# Substitutions in a nanobody designed against a peptidase M15A domain

The target is a bacterial peptidase M15A C-terminal domain-containing protein.

Target sequence: MILKEGVRTLGVSRELIIAFIIVNEVFRYFDYQFVVTSITDSKHSYKSLHYSGNAFDLRTRHIKDSKIIETIVNVIKERLGKDYDVVLEPDHIHIEYQPVF

Starting nanobody, numbered sequentially along the chain: QVQLVETGGGLVQAGGSLRLSCVASGGLANIDWVGWFRQAPGKERDFVAGILLNTGKIYYQDSVKGRFTISRDNAKNTVYLQMNSLKPEDTAVYYCKASEDQRGGGGQTQYVWGRGTLVTVSS

All structures and outcomes below are computed predictions of the binding interface, not measurements.

## 1. Tyr59→Pro + Tyr111→His

Nanobody Tyr59, in CDR2, rests against target Val75 and hydrogen-bonds to Glu78, while Tyr111, in CDR3, lies against target Arg28. Predicted affinity is much lower, and the starting design remains the baseline. No reliable binding pose emerges. Proline removes an aromatic surface and may distort the backbone, although histidine could share the blame.

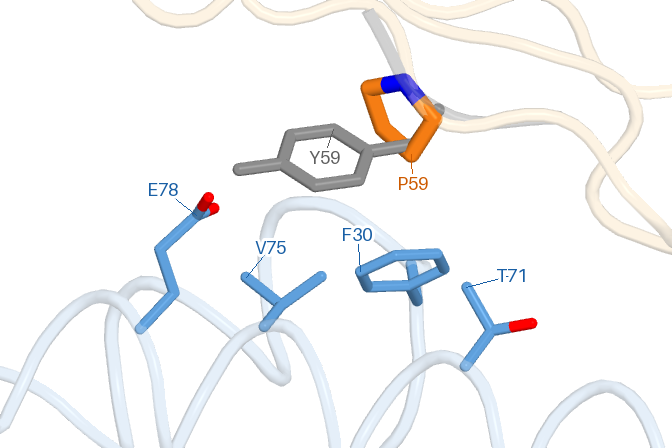
Tyr59→Pro, overlaid on the baseline pose near target Phe30, Thr71, Val75 and Glu78, with the old side chain gray, the new one orange and target residues blue. In every panel, a dashed line is a polar contact in that particular model; the text goes by what most predictions agree on, which may be fewer bonds.

## 2. Ile58→Thr + Tyr111→Phe

Ile58, in CDR2, has no consistent contact with the target, and Tyr111 touches target Arg28. The pair is predicted to strengthen binding greatly and becomes the baseline.

Thr58 also makes no lasting contact, but Phe111 meets target Glu25, Arg28 and Tyr29. Thr109 gains a hydrogen bond to target Glu25, Leu52 reaches target Glu78, and Tyr59 exchanges its bond to Glu78 for contact with target Asn74. Losing the hydroxyl may help the ring settle against the helix, though an indirect contribution from Thr58 remains possible.

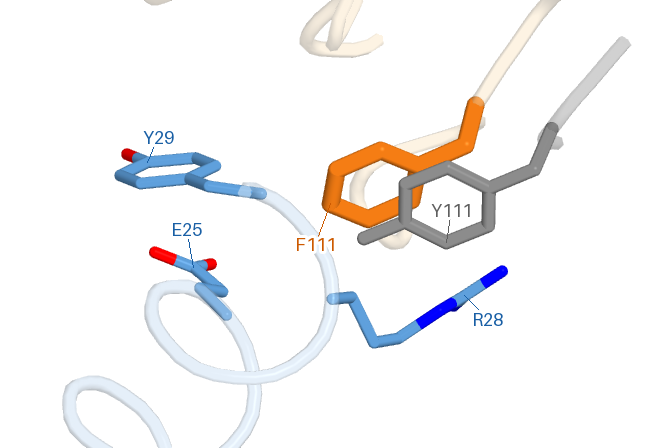
Tyr111→Phe beside target Glu25, Arg28 and Tyr29.

## 3. Asp32→Gln + Thr109→Ser

Asp32, in CDR1, sits near the similarly charged target Glu25, which Thr109 of CDR3 touches and hydrogen-bonds to. The calculation favors this variant, and both substitutions are carried forward.

Gln32 only grazes target Glu25, Tyr29 and Arg79. Ser109 keeps the bond to Glu25 and adds a backbone hydrogen bond with target Arg28. Relief of charge repulsion and a closer approach of CDR3 are both plausible causes.

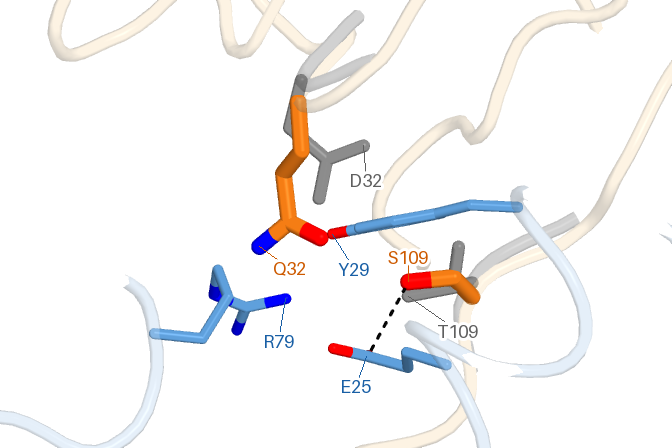
Asp32→Gln + Thr109→Ser with target Glu25, Tyr29 and Arg79.

## 4. Lys57→Thr

Lys57, in CDR2, lies along target Glu78 and forms a salt bridge with it. Threonine is predicted to weaken binding, so the baseline keeps lysine.

Thr57 and Thr55 both hydrogen-bond to Glu78, but Trp33 loses target Val75 and Phe37 loses target Asp31. Short polar groups apparently substitute poorly for lysine's long, positively charged side chain.

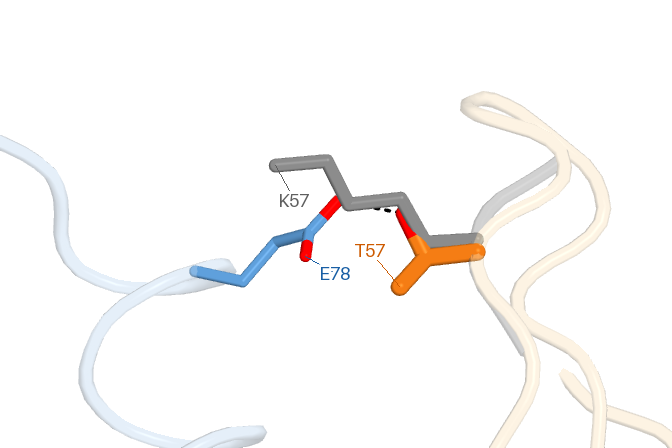
Lys57→Thr next to target Glu78.

## 5. Ile31→Val + Lys57→Thr

The Lys57 substitution, at target Glu78, is now paired with a change at CDR1 Ile31, which has no stable target contact. Predicted affinity is lower than the baseline's, and neither is kept.

Thr57 again hydrogen-bonds to Glu78, and Phe37 again loses target Asp31. Val31 forms no lasting contact, so the loss of lysine is the likely cause.

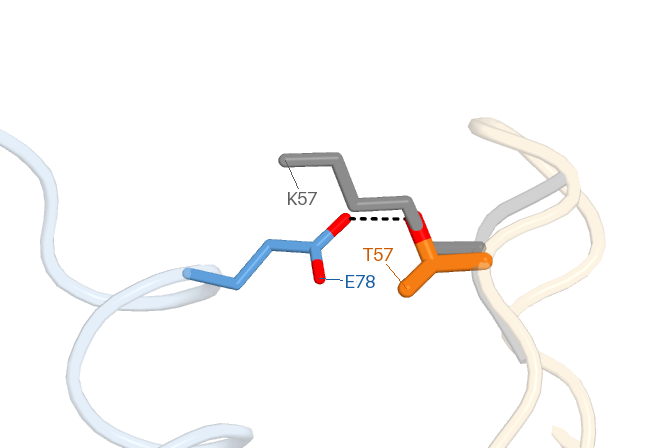
Lys57→Thr and target Glu78 in the double variant.

## 6. Phe111→Ile

Phe111 spreads across target Glu25, Arg28 and Tyr29. Isoleucine is predicted to be advantageous and enters the baseline.

Ile111 touches only Arg28, but other nanobody residues gain. Lys97 hydrogen-bonds to the backbone of target Tyr29, and Gln108 bonds to target Asn24 while leaning on Arg28. A compact hydrophobic side chain may let CDR3 seat better as a whole. This seems to outweigh losing the Lys57 salt bridge and Phe37's contact with target Asp31, and it suggests that lysine's value at 57 goes beyond that bridge.

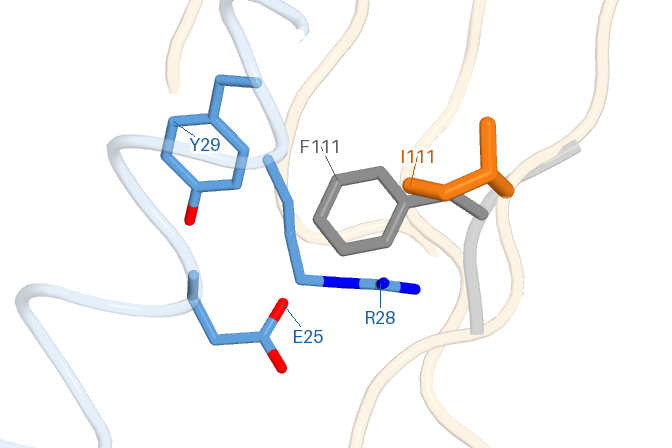
Phe111→Ile beside target Glu25, Arg28 and Tyr29.

## 7. Leu52→Asn + Tyr59→Trp

In CDR2, Leu52 contacts target Tyr29, Glu78 and Arg79, and Tyr59 covers target Thr71, Asn74 and Val75. The combination is predicted to be severely damaging and is dropped. The calculation finds no dependable pose. Asparagine removes nonpolar surface and tryptophan adds bulk, either of which could spoil the fit.

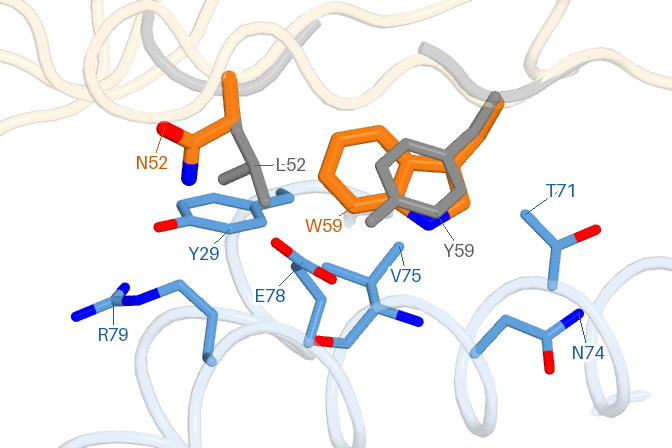
Leu52→Asn + Tyr59→Trp, overlaid on the baseline pose near target Tyr29, Thr71, Asn74, Val75, Glu78 and Arg79.

## 8. Lys97→Ser

Lys97, in CDR3, hydrogen-bonds to the backbone of target Arg28 and Tyr29 and forms a salt bridge with Asp31 in the adjoining loop. With serine, predicted affinity is far lower, so lysine stays.

The complex has no well-defined pose. Backbone carbonyls at the end of a helix, with an aspartate nearby, make a natural site for a positive charge. Serine presumably lacks both the reach and the charge to fill it.

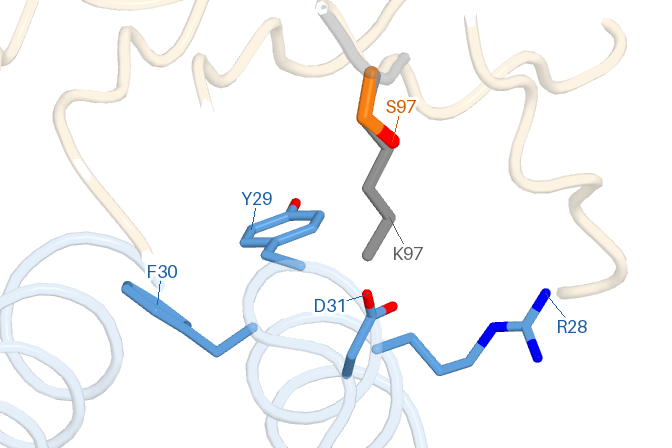
Lys97→Ser, overlaid on the baseline pose near target Arg28, Tyr29, Phe30 and Asp31.

## 9. Trp33→Phe + Leu52→Phe

Trp33, in CDR1, spans target Tyr29, Phe30 and Val75, while Leu52 meets target Tyr29, Glu78 and Arg79. This variant is strongly disfavored by the calculation, leaving the baseline unchanged.

Phe33 reaches only Tyr29, and Phe52 trades Glu78 for Val75. The Lys57 salt bridge returns, but Tyr59 loses target Asn74, Asp62 its salt bridge with target Lys67, and Gln108 its bond to target Asn24. Resizing residues that share a hydrophobic patch probably shifts the wider interface.

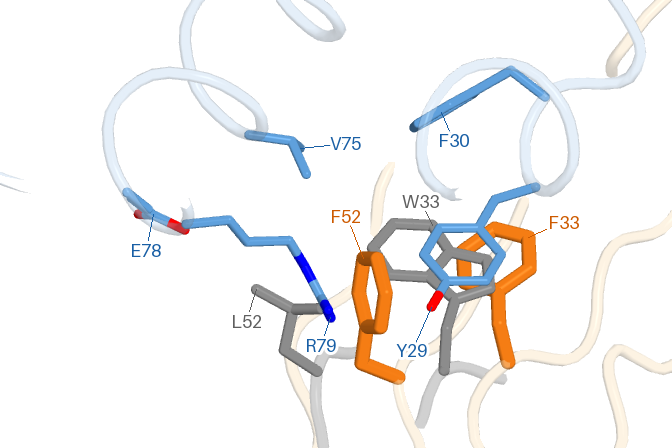
Trp33→Phe + Leu52→Phe with target Tyr29, Phe30, Val75, Glu78 and Arg79.

## 10. Ser109→Arg

Ser109 hydrogen-bonds to target Glu25 through its side chain and makes backbone hydrogen bonds with Glu25 and Arg28. Arginine is predicted to weaken binding sharply and is not retained. No trustworthy pose is obtained. Although arginine could in principle pair with Glu25, it probably crowds this close approach and brings a positive charge near Arg28.

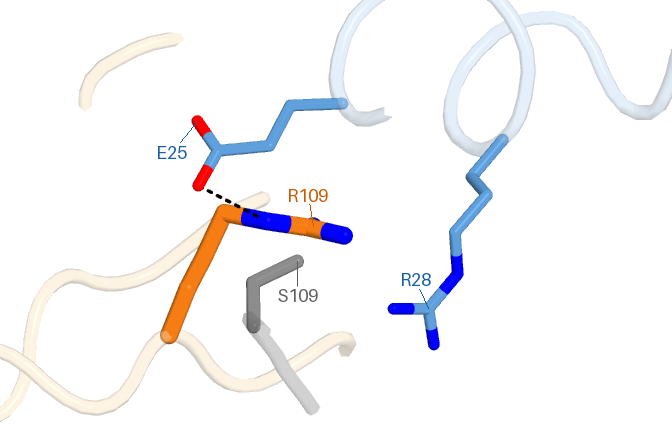
Ser109→Arg near target Glu25 and Arg28.

## 11. Leu52→Phe + Gln108→Ile

Leu52 lies against target Tyr29, Glu78 and Arg79, while Gln108, in CDR3, bonds to target Asn24 and touches Arg28. The baseline stands, because predicted affinity is much lower.

Phe52 again moves from Glu78 to Val75, which Trp33 no longer touches, as though the new ring displaces it. Ile108 only brushes target Glu25 and Arg28, and its side chain cannot hydrogen-bond to Asn24. Both changes may contribute.

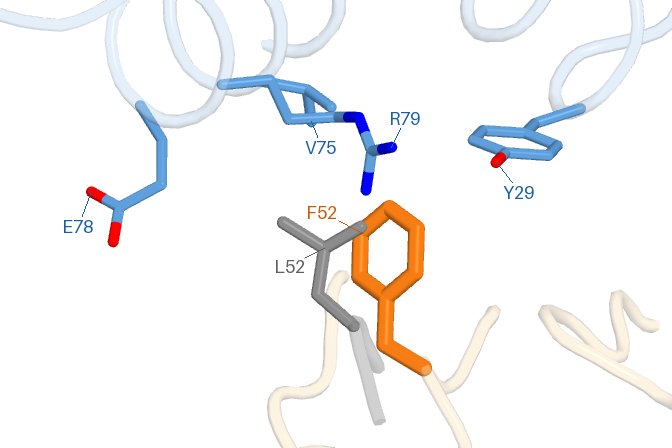
Leu52→Phe among target Tyr29, Val75, Glu78 and Arg79.

## 12. Leu52→Phe + Ile111→Tyr

Here the change at Leu52, beside target Tyr29, Glu78 and Arg79, accompanies a return to tyrosine at 111, where isoleucine touches target Arg28. The calculation heavily disfavors the pair, which is discarded.

Tyr111 contacts Arg28 and Tyr29, while Phe52 touches only Tyr29 and Val75. In every Phe52 variant so far, residue 33 loses Val75 and Tyr59 loses target Asn74. That pattern implicates the ring at 52, although it is never tested alone.

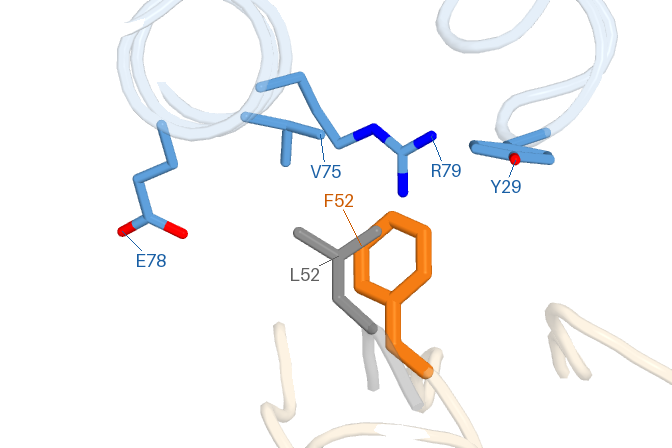
Leu52→Phe with target Tyr29, Val75, Glu78 and Arg79 in the Tyr111 variant.

## 13. Tyr59→Phe + Ser109→Thr

Tyr59 covers target Thr71, Asn74 and Val75, and Ser109 bonds to target Glu25 and Arg28. These conservative substitutions are predicted to be very damaging and are not kept.

No convincing pose is found. Earlier baselines accommodate Thr109, which casts suspicion on the missing tyrosine hydroxyl. However, Tyr59 makes no hydrogen bond to the target in this baseline, so the contacts leave the result unexplained.

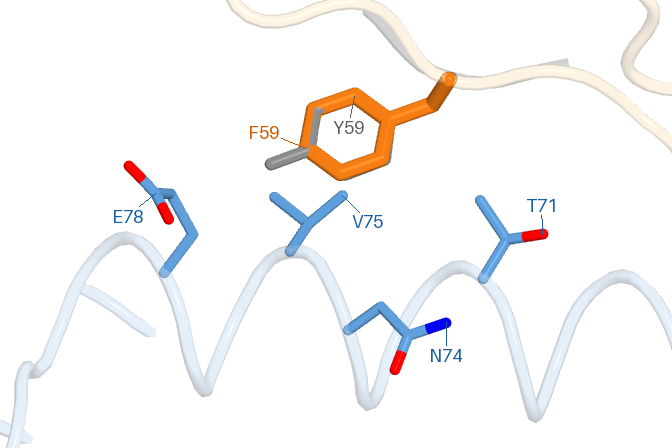
Tyr59→Phe near target Thr71, Asn74, Val75 and Glu78.

## 14. Gly107→Leu + Ile111→Lys

Gly107, in CDR3, has no persistent target contact, and Ile111 rests on target Arg28. Predicted affinity is far lower, and the baseline is retained.

Neither new residue holds a contact with the target. Gln108 loses Asn24 and Arg28, and Lys97 loses its bond to target Tyr29. Lys111 may be repelled by Arg28, while replacing the flexible glycine may reshape the loop.

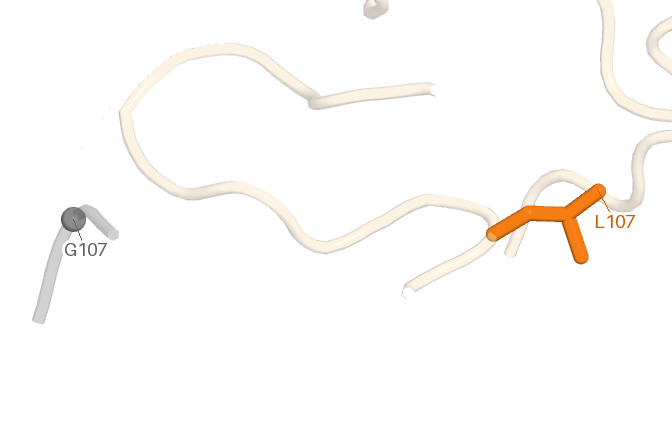
Gly107→Leu, with the baseline nanobody overlaid on the variant's pose and no target residue close enough to draw.

## 15. Thr55→Val

Thr55, in CDR2, makes only a glancing contact with target Glu78. Valine is predicted to be tolerated, with essentially no change, and the baseline keeps threonine. Val55 sits more fully against Glu78, but exchanging a hydroxyl for a methyl group seems to matter little at this peripheral position.

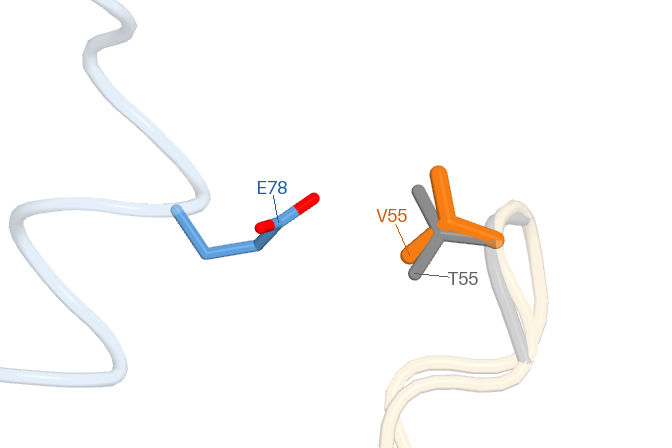
Thr55→Val next to target Glu78.

## 16. Trp33→Phe + Gln108→Leu

Trp33 spans target Tyr29, Phe30 and Val75, and Gln108 engages target Asn24 and Arg28. Together the substitutions are predicted to weaken binding greatly, so neither is adopted.

Phe33 again keeps only Tyr29, and Leu108 retains Arg28 without the bond to Asn24. Contacts of Leu52, Tyr59 and Asp62 are also lost, despite a restored Lys57 salt bridge. The smaller ring and the missing amide are both plausible causes.

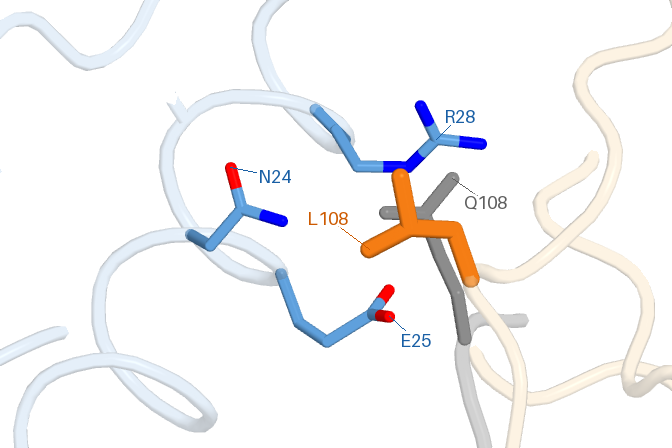
Gln108→Leu with target Asn24, Glu25 and Arg28.

## What the predictions favor at this target

The best design is variant 6, which differs from the start by Asp32→Gln + Ile58→Thr + Thr109→Ser + Tyr111→Ile. Its predicted affinity is much higher, and its interface is modelled with confidence.

Final sequence: QVQLVETGGGLVQAGGSLRLSCVASGGLANIQWVGWFRQAPGKERDFVAGILLNTGKTYYQDSVKGRFTISRDNAKNTVYLQMNSLKPEDTAVYYCKASEDQRGGGGQSQIVWGRGTLVTVSS

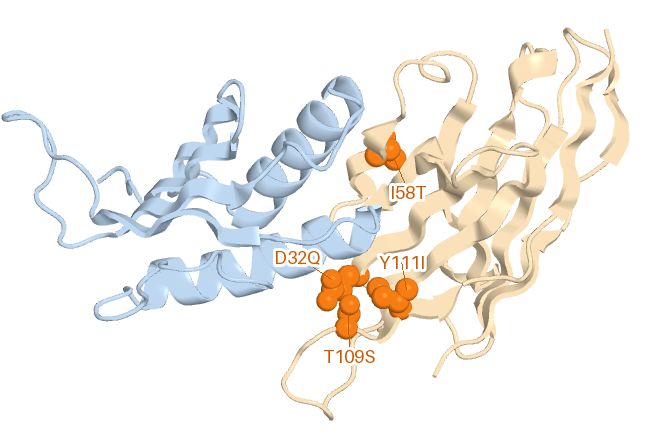
The final complex, with the target pale blue, the nanobody pale orange and side chains that differ from the start as orange spheres.

The predictions favor a closely fitted hydrophobic center on this largely helical site. Nanobody Trp33 covers target Tyr29, Phe30 and Val75, supported by Leu52 and the framework residues Phe37 and Phe47, while Tyr59 lies over target Thr71, Asn74 and Val75. Every variant altering 33, 52 or 59 fares poorly, although each contains a second substitution.

Around that center, the calculation favors lysine at 97 for target Asp31 and the neighboring backbone, and lysine at 57 beside target Glu78. Along target Asn24, Glu25 and Arg28, it prefers a hydrogen-bonding glutamine at 108, a small hydroxyl residue at 109 and a compact hydrophobic residue at 111. The changes to avoid are shortening either lysine, placing arginine at 109 and, less certainly, putting a ring at 52, a positive charge at 111 or a negative charge at 32.